Engineer: The target is a putative IMPACT (Imprinted ancient) family translation regulator from Deinococcus, possibly just one domain of it.

Target sequence: MNLGTGGLVRAYGGTAAACLSAAPRTLVRPRQTLTVSVPFEHVGALYHLLGTLDTVRGEETYGAHGVTLGAQLYPEDAGAFTRHLLDATRGAAVIEHGRGGA

Starting binder sequence: GPAKLTKEDLEIAEKMISNMEKQAKEEGVEVDMEKIKEAAMKLFEEREPKSNALGAYMKAFFEVLQAYIAANR

Predicted starting complex, target first:
């Protein structure tokens, strides 16, 4: 969850800094990329867990193995997500960290 | 008791089925997804899974889809 404050700062005396218009800001925190694979019997657990987090989901593919999808999560969520998913799938999940970012 | 597909399960299933349809089209196969859904639901109900309803339905769906694709190669 991006909880950017509006940046309300009380003006301090001094220069003409108070004349500057507040520039719009996008508070962008980097997410890390995980590639997640689960057998079909665990897809509910996967989607439920992702739904509890602030994620950006990438492409999903399907095969005899089940579902593979990319997910971008904040770093503070990635460890807990990994532990919870492995636990919920009894170790059947395969989780690979990032590409491109090496 | 037997697992039931919730409304949320069905919404997720519809998204997954849409993605599978796109994947099949990229592989050059046209698929009547409504027929696959009907066959998959019958198979799901016949199997009477005890838990993980969404996963069981999607596994049944994928199995029916793969059989259809194999028959039409």
């Amino acid at each position: 969850m991006n909880l950017g404050t509006g940046g309300l700062v009380r003006a301090y005396g001094g220069t003409a800094a108070a004349c500057l218009s507040a520039a719009p800001r996008t508070l962008v925190r980097p997410r890390q990329t995980l590639t997640v694979s689960v057998p079909f019997e665990h897809v509910g657990a996967l989607y439920h867990l992702l739904g509890t987090l602030d994620t950006v989901r990438g492409e999903e593919t399907y095969g005899a193995h089940g579902v593979t999808l990319g997910a971008q999560l904040y770093p503070e969520d990635a460890g807990a997500f990994t532990r919870h998913l492995l636990d919920a799938t009894r170790g059947a999940a395969v989780i690979e960290h990032g590409r491109g970012g090496a | 008791g037997p697992a039931k597909l919730t409304k949320e399960d069905l919404e997720i299933a519809e998204k997954m089925i849409s993605n599978m349809e796109k994947q099949a089209k990229e592989e050059g196969v046209e698929v009547d997804m409504e027929k696959i859904k009907e066959a998959a639901m019958k198979l799901f109900e016949e199997r009477e899974p005890k838990s993980n309803a969404l996963g069981a339905y999607m596994k049944a769906f994928f199995e029916v889809l793969q059989a259809y694709i194999a028959a039409n190669r």

Analyst: Every structure and binding effect here is predicted by computation, not measured in a laboratory.

Engineer: The first round swaps binder Leu54, which rests against target Val43, to Asp. Does predicted binding drop?

Analyst: Yes, it drops, and no reliable binding pose emerges. A charged carboxylate is probably costly to bury against valine. Leu54 stays.

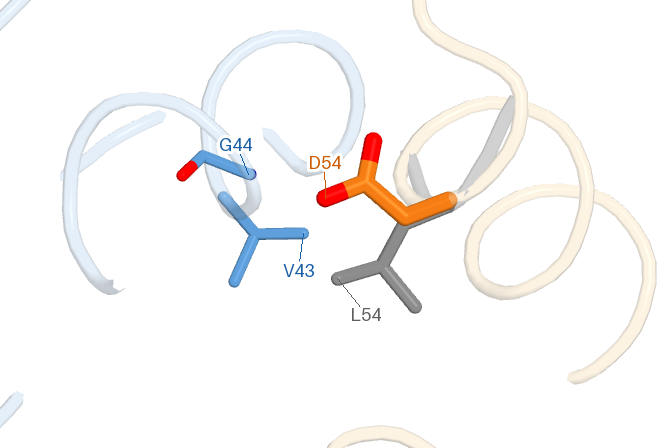
Leu54 to Asp, overlaid on the earlier pose near target Val43 and Gly44, with the old side chain gray, the new one orange and target residues blue. Here and below, any dashes link polar atoms that lie close in one sampled model; a bond that most other predictions lack is treated as absent in the text.

Engineer: Binder Phe62 contacts target Phe40, Tyr62, Gly63 and Ala64. What's the predicted effect of Phe62 to Trp?

Analyst: Positive, so this becomes the best design so far. Trp keeps the first three contacts and loses Ala64, while binder Lys15 no longer sits near the like-charged target Arg57. The broader ring may cover the target's aromatic residues better.

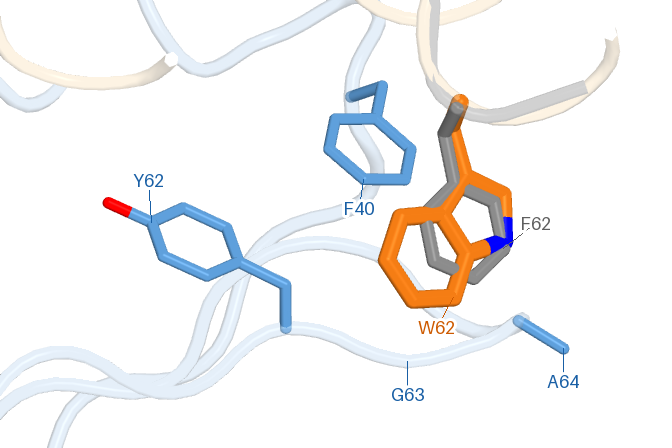
Phe62 to Trp, with target Phe40, Tyr62, Gly63 and Ala64.

Engineer: Binder Gln23 hydrogen-bonds to the backbone of target Tyr62. With Gln23 to Lys, is modelled binding stronger or weaker?

Analyst: Weaker. Lys only grazes Tyr62, and the lost hydrogen bond likely accounts for the decline. Gln23 is kept.

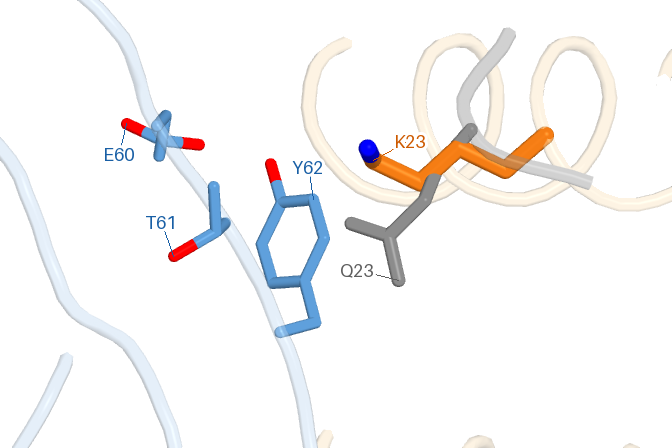
Gln23 to Lys, with target Glu60, Thr61 and Tyr62.

Engineer: Binder Met20 lies against target Phe40 and Tyr62. With Met20 to His, is the binder predicted to become less sticky?

Analyst: Yes, much less, with no dependable pose. A rigid, polar ring probably cannot settle against those aromatics as flexible methionine does. Met20 remains.

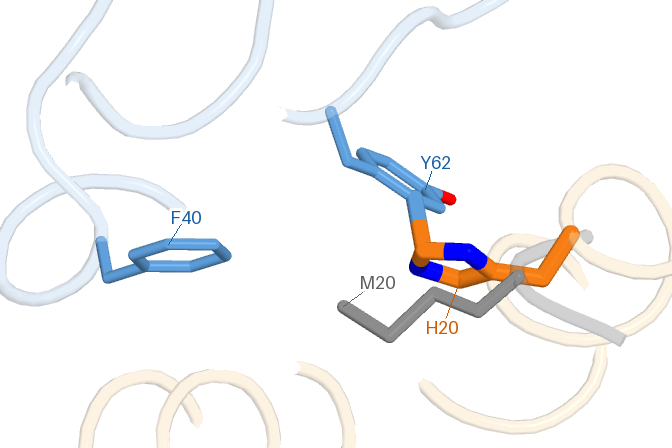
Met20 to His, with target Phe40 and Tyr62.

Engineer: Binder Met16 touches target Val43, Tyr47 and Tyr62. Judge Met16 to Lys: does computed binding fall?

Analyst: Yes, it falls, so Met16 stays. Lys still touches Tyr47, forms a salt bridge with target Glu60 and makes a backbone hydrogen bond with Tyr62. But the pose shifts, and binder Leu54 trades Val43 for Tyr47. The new polar contacts apparently don't repay the disturbed hydrophobic packing.

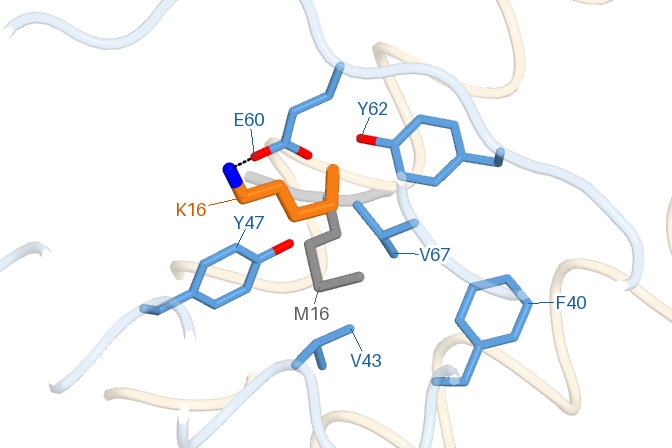
Met16 to Lys, with target Phe40, Val43, Tyr47, Glu60, Tyr62 and Val67.

Engineer: Binder Asn52, in a loop, just brushes target Glu41. What effect is expected from Asn52 to Gly?

Analyst: A positive one, and the swap joins Trp62 in the best design so far. Gly makes no lasting target contact, so contacts don't explain the gain. Its backbone freedom may suit the loop.

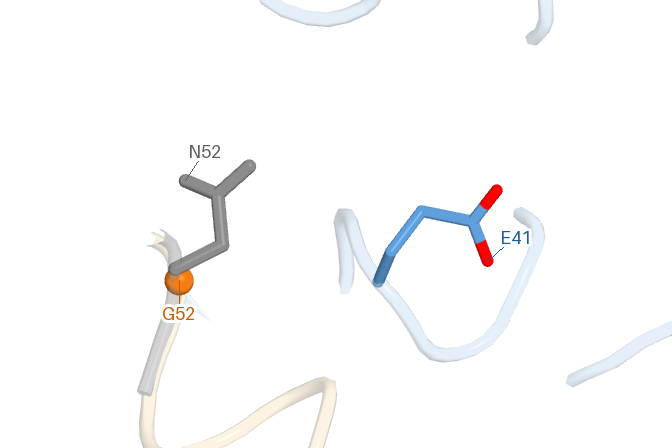
Asn52 to Gly, with target Glu41.

Engineer: Binder Lys59 leans on target Phe40. Pick the word for predicted binding with Lys59 to Leu: stronger or weaker?

Analyst: Neither; about equal, and the swap isn't adopted. Leu also meets Phe40, suggesting that this contact doesn't need lysine's charge.

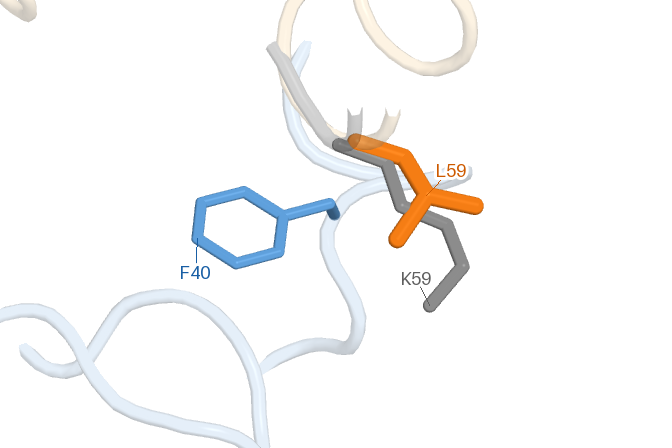
Lys59 to Leu, with target Phe40.

Engineer: Back to binder Met20, against target Phe40 and Tyr62. Does Met20 to Leu make the modelled binder less sticky?

Analyst: Yes, by a wide margin, and its placement becomes uncertain. Leucine is hydrophobic too, so shape probably matters: its branched side chain may not fit where a slender one does. The swap is dropped.

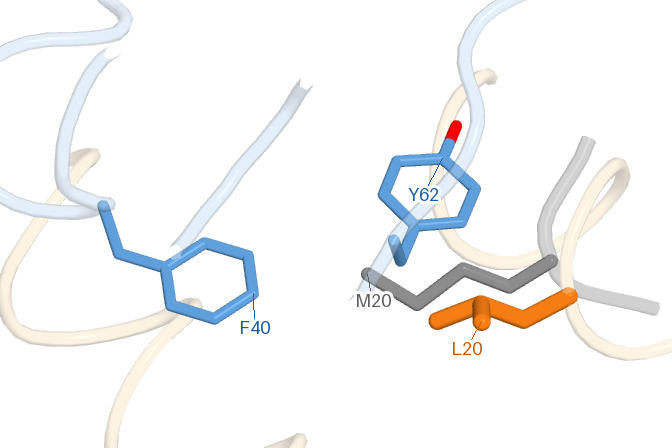
Met20 to Leu, with target Phe40 and Tyr62.

Engineer: Take Met16 to Gln, where the binder's methionine meets target Val43, Tyr47 and Tyr62. Does predicted binding drop?

Analyst: Yes, steeply, leaving no trustworthy pose. Gln is close to Met in size, but its polar amide likely suits this hydrophobic patch poorly. Met16 is retained.

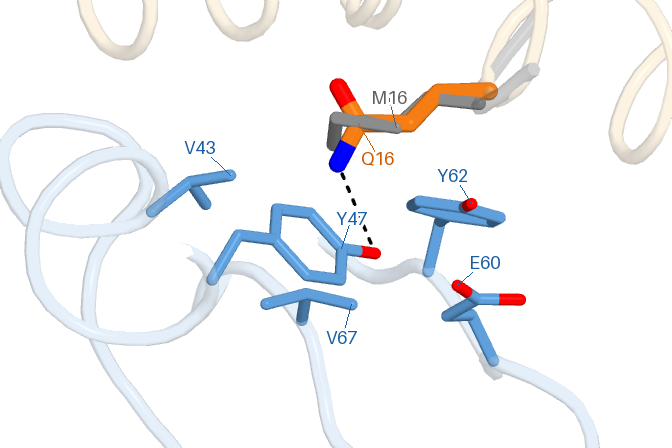
Met16 to Gln, with target Val43, Tyr47, Glu60, Tyr62 and Val67.

Engineer: This round swaps binder Leu54, the neighbor of target Val43, to Asn. The computed effect?

Analyst: Negative, and strongly so. No convincing pose appears, and Leu54 stays. Since neutral Asn and charged Asp both set the design back, the likely problem is losing a nonpolar partner for Val43.

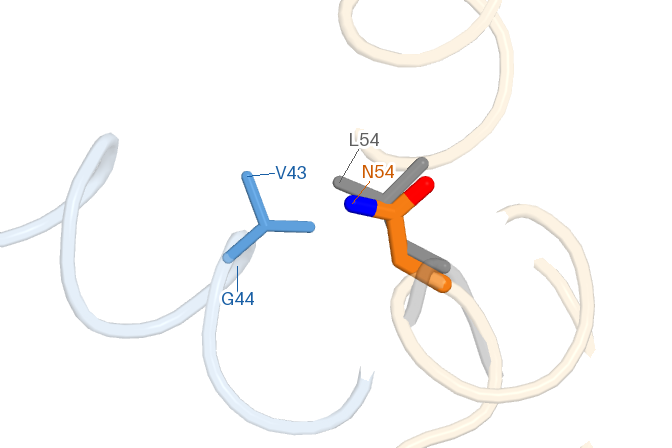
Leu54 to Asn, with target Val43 and Gly44.

Engineer: Binder Gly55 lightly touches target Phe40, Glu41 and Val43. With Gly55 to Tyr, is binding expected to be stronger or weaker?

Analyst: Far weaker, without a reliable pose. The binder's third helix probably passes too close to the target here to admit a bulky ring. Gly55 is kept.

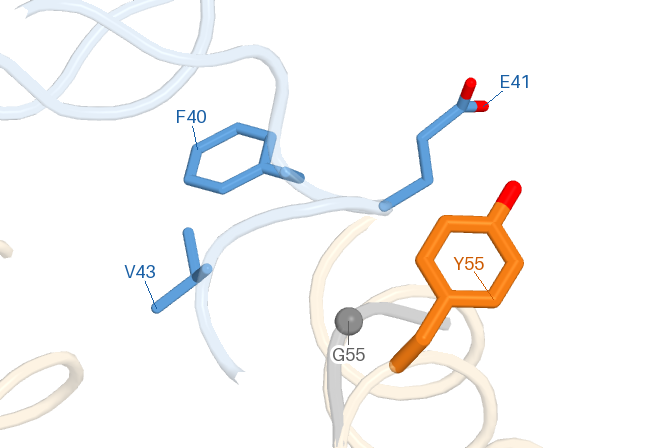
Gly55 to Tyr, with target Phe40, Glu41 and Val43.

Engineer: Binder Lys15 now has no consistent target contact. With Lys15 to Asn, is the binder predicted to be less sticky?

Analyst: No, about equally sticky, so Lys15 remains. Asn only skims target Tyr47. The closeness to Arg57 already disappeared with binder Trp62, so there may be little repulsion left to relieve.

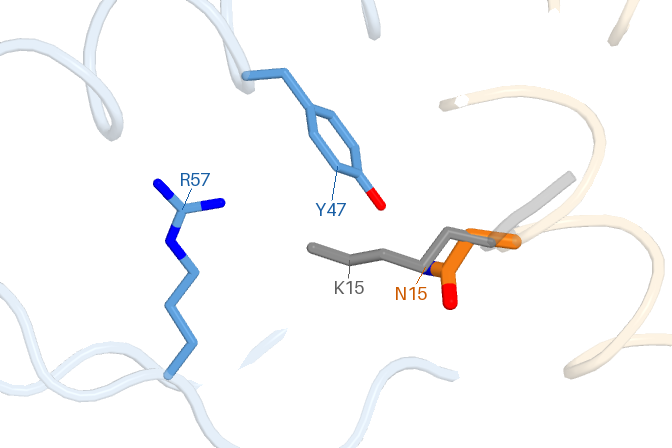
Lys15 to Asn, with target Tyr47 and Arg57.

Engineer: Binder Lys59 still rests on target Phe40. Judge Lys59 to Val: does modelled binding drop?

Analyst: No, it climbs, making this the best design so far. Val contacts both Phe40 and Glu41 on the target, and binder Met58 gains a contact with Val43. Leu brought no gain, so valine's compactness, more than hydrophobicity alone, may let the helix sit more snugly.

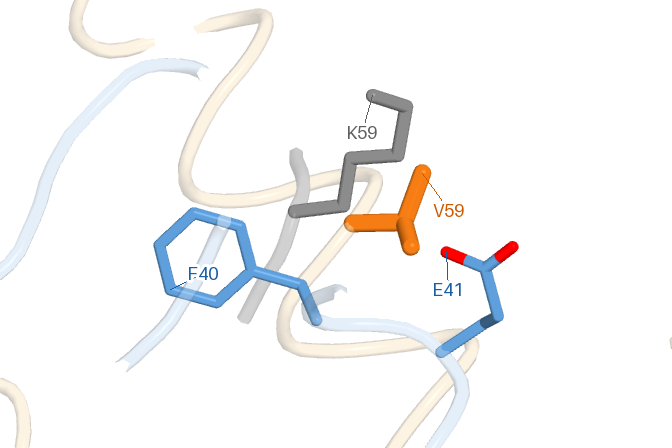
Lys59 to Val, with target Phe40 and Glu41.

Engineer: Binder Met16 now touches target Phe40, Val43, Tyr47 and Tyr62. What's the predicted effect of Met16 to Phe?

Analyst: Sharply negative, with no credible pose, so Met16 stays. The ring is nonpolar but may be too wide and stiff. Together with Lys and Gln, this suggests the site needs both hydrophobicity and flexibility.

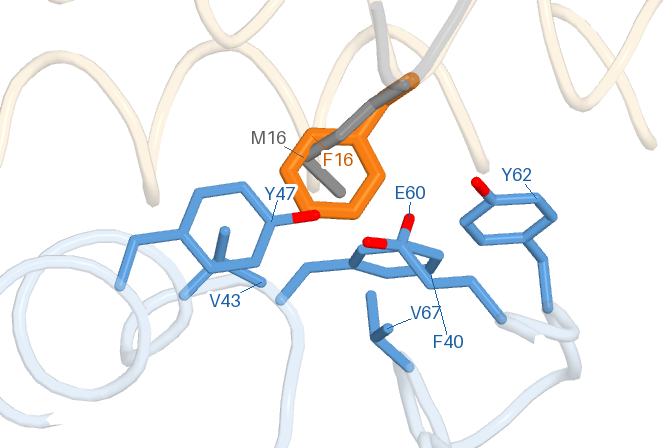
Met16 to Phe, with target Phe40, Val43, Tyr47, Glu60, Tyr62 and Val67.

Engineer: What about Met20 to Gln, where the binder meets target Phe40 and Tyr62? Is computed binding stronger or weaker?

Analyst: Much weaker, and the pose is uncertain. Gln offers similar reach with a polar tip. Alongside His and Leu, it suggests that both methionine's shape and its nonpolar character matter. Met20 is retained.

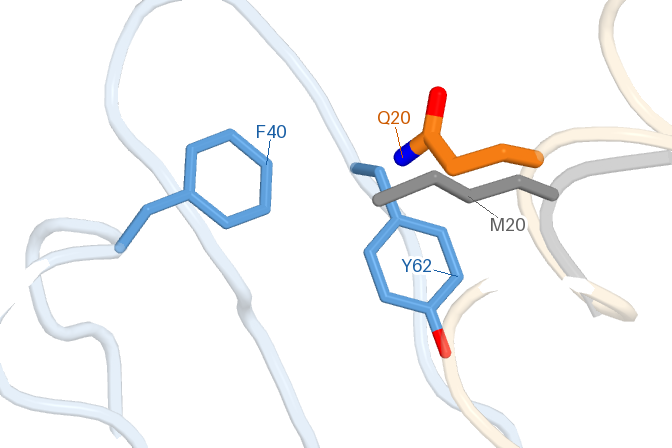
Met20 to Gln, overlaid on the earlier pose, with target Phe40 and Tyr62.

Engineer: Binder Glu48 sits in a loop with no persistent target contact. Does Glu48 to Pro leave the binder less sticky in the predictions?

Analyst: No, about as sticky as before, and the swap isn't carried forward. Pro makes no regular contact either, and the loop seems to tolerate its rigidity.

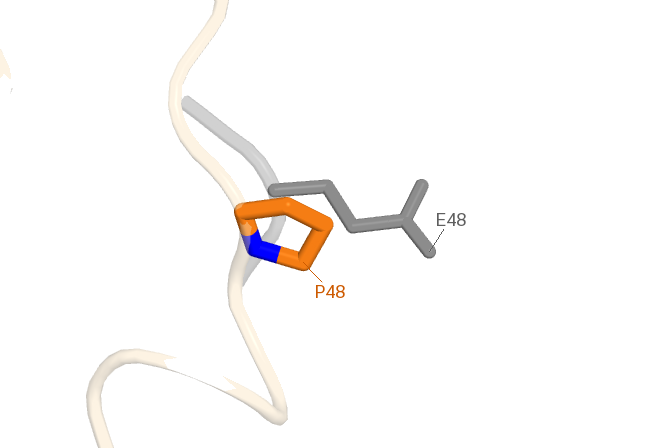
Glu48 to Pro, with no target residue near enough to draw.

Engineer: Which design is best overall?

Analyst: The one combining Phe62 to Trp, Asn52 to Gly and Lys59 to Val. Its predicted binding is far better than the starting design's, and its interface is modelled with confidence.

Final binder sequence: GPAKLTKEDLEIAEKMISNMEKQAKEEGVEVDMEKIKEAAMKLFEEREPKSGALGAYMVAFWEVLQAYIAANR

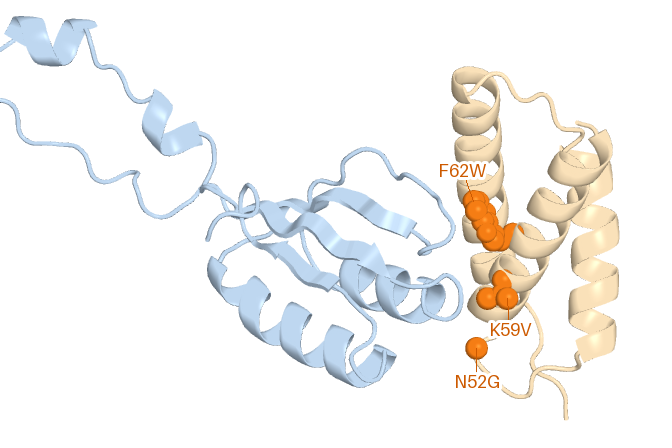
The whole final complex, with the target pale blue, the binder pale orange and side chains that differ from the start as orange spheres.

Engineer: So what does this target want from a binder?

Analyst: The predictions favor close, largely nonpolar packing over target Phe40, Val43, Tyr47 and Tyr62. On the binder's first helix, that means slender, flexible methionines at 16 and 20, plus Gln23 to hydrogen-bond to the backbone of target Tyr62. Binder Ile12 covers Tyr47 and Asn19 hydrogen-bonds to Tyr62, though neither is varied in these rounds.

On the binder's third helix, the predictions favor hydrophobic Leu54 against Val43, tiny Gly55, compact Val59 and a broad Trp62, with the untested Met58 bridging Phe40 and Val43. Glycine is preferred at loop position 52, while the swaps at 15 and 48 matter little.

The things to avoid are polar or charged side chains at binder positions 16, 20 and 54, even one that gains a salt bridge, along with Lys at 23 and bulk at 55. Hydrophobic replacements also need the right shape, since Phe at 16 and Leu at 20 both weaken predicted binding greatly.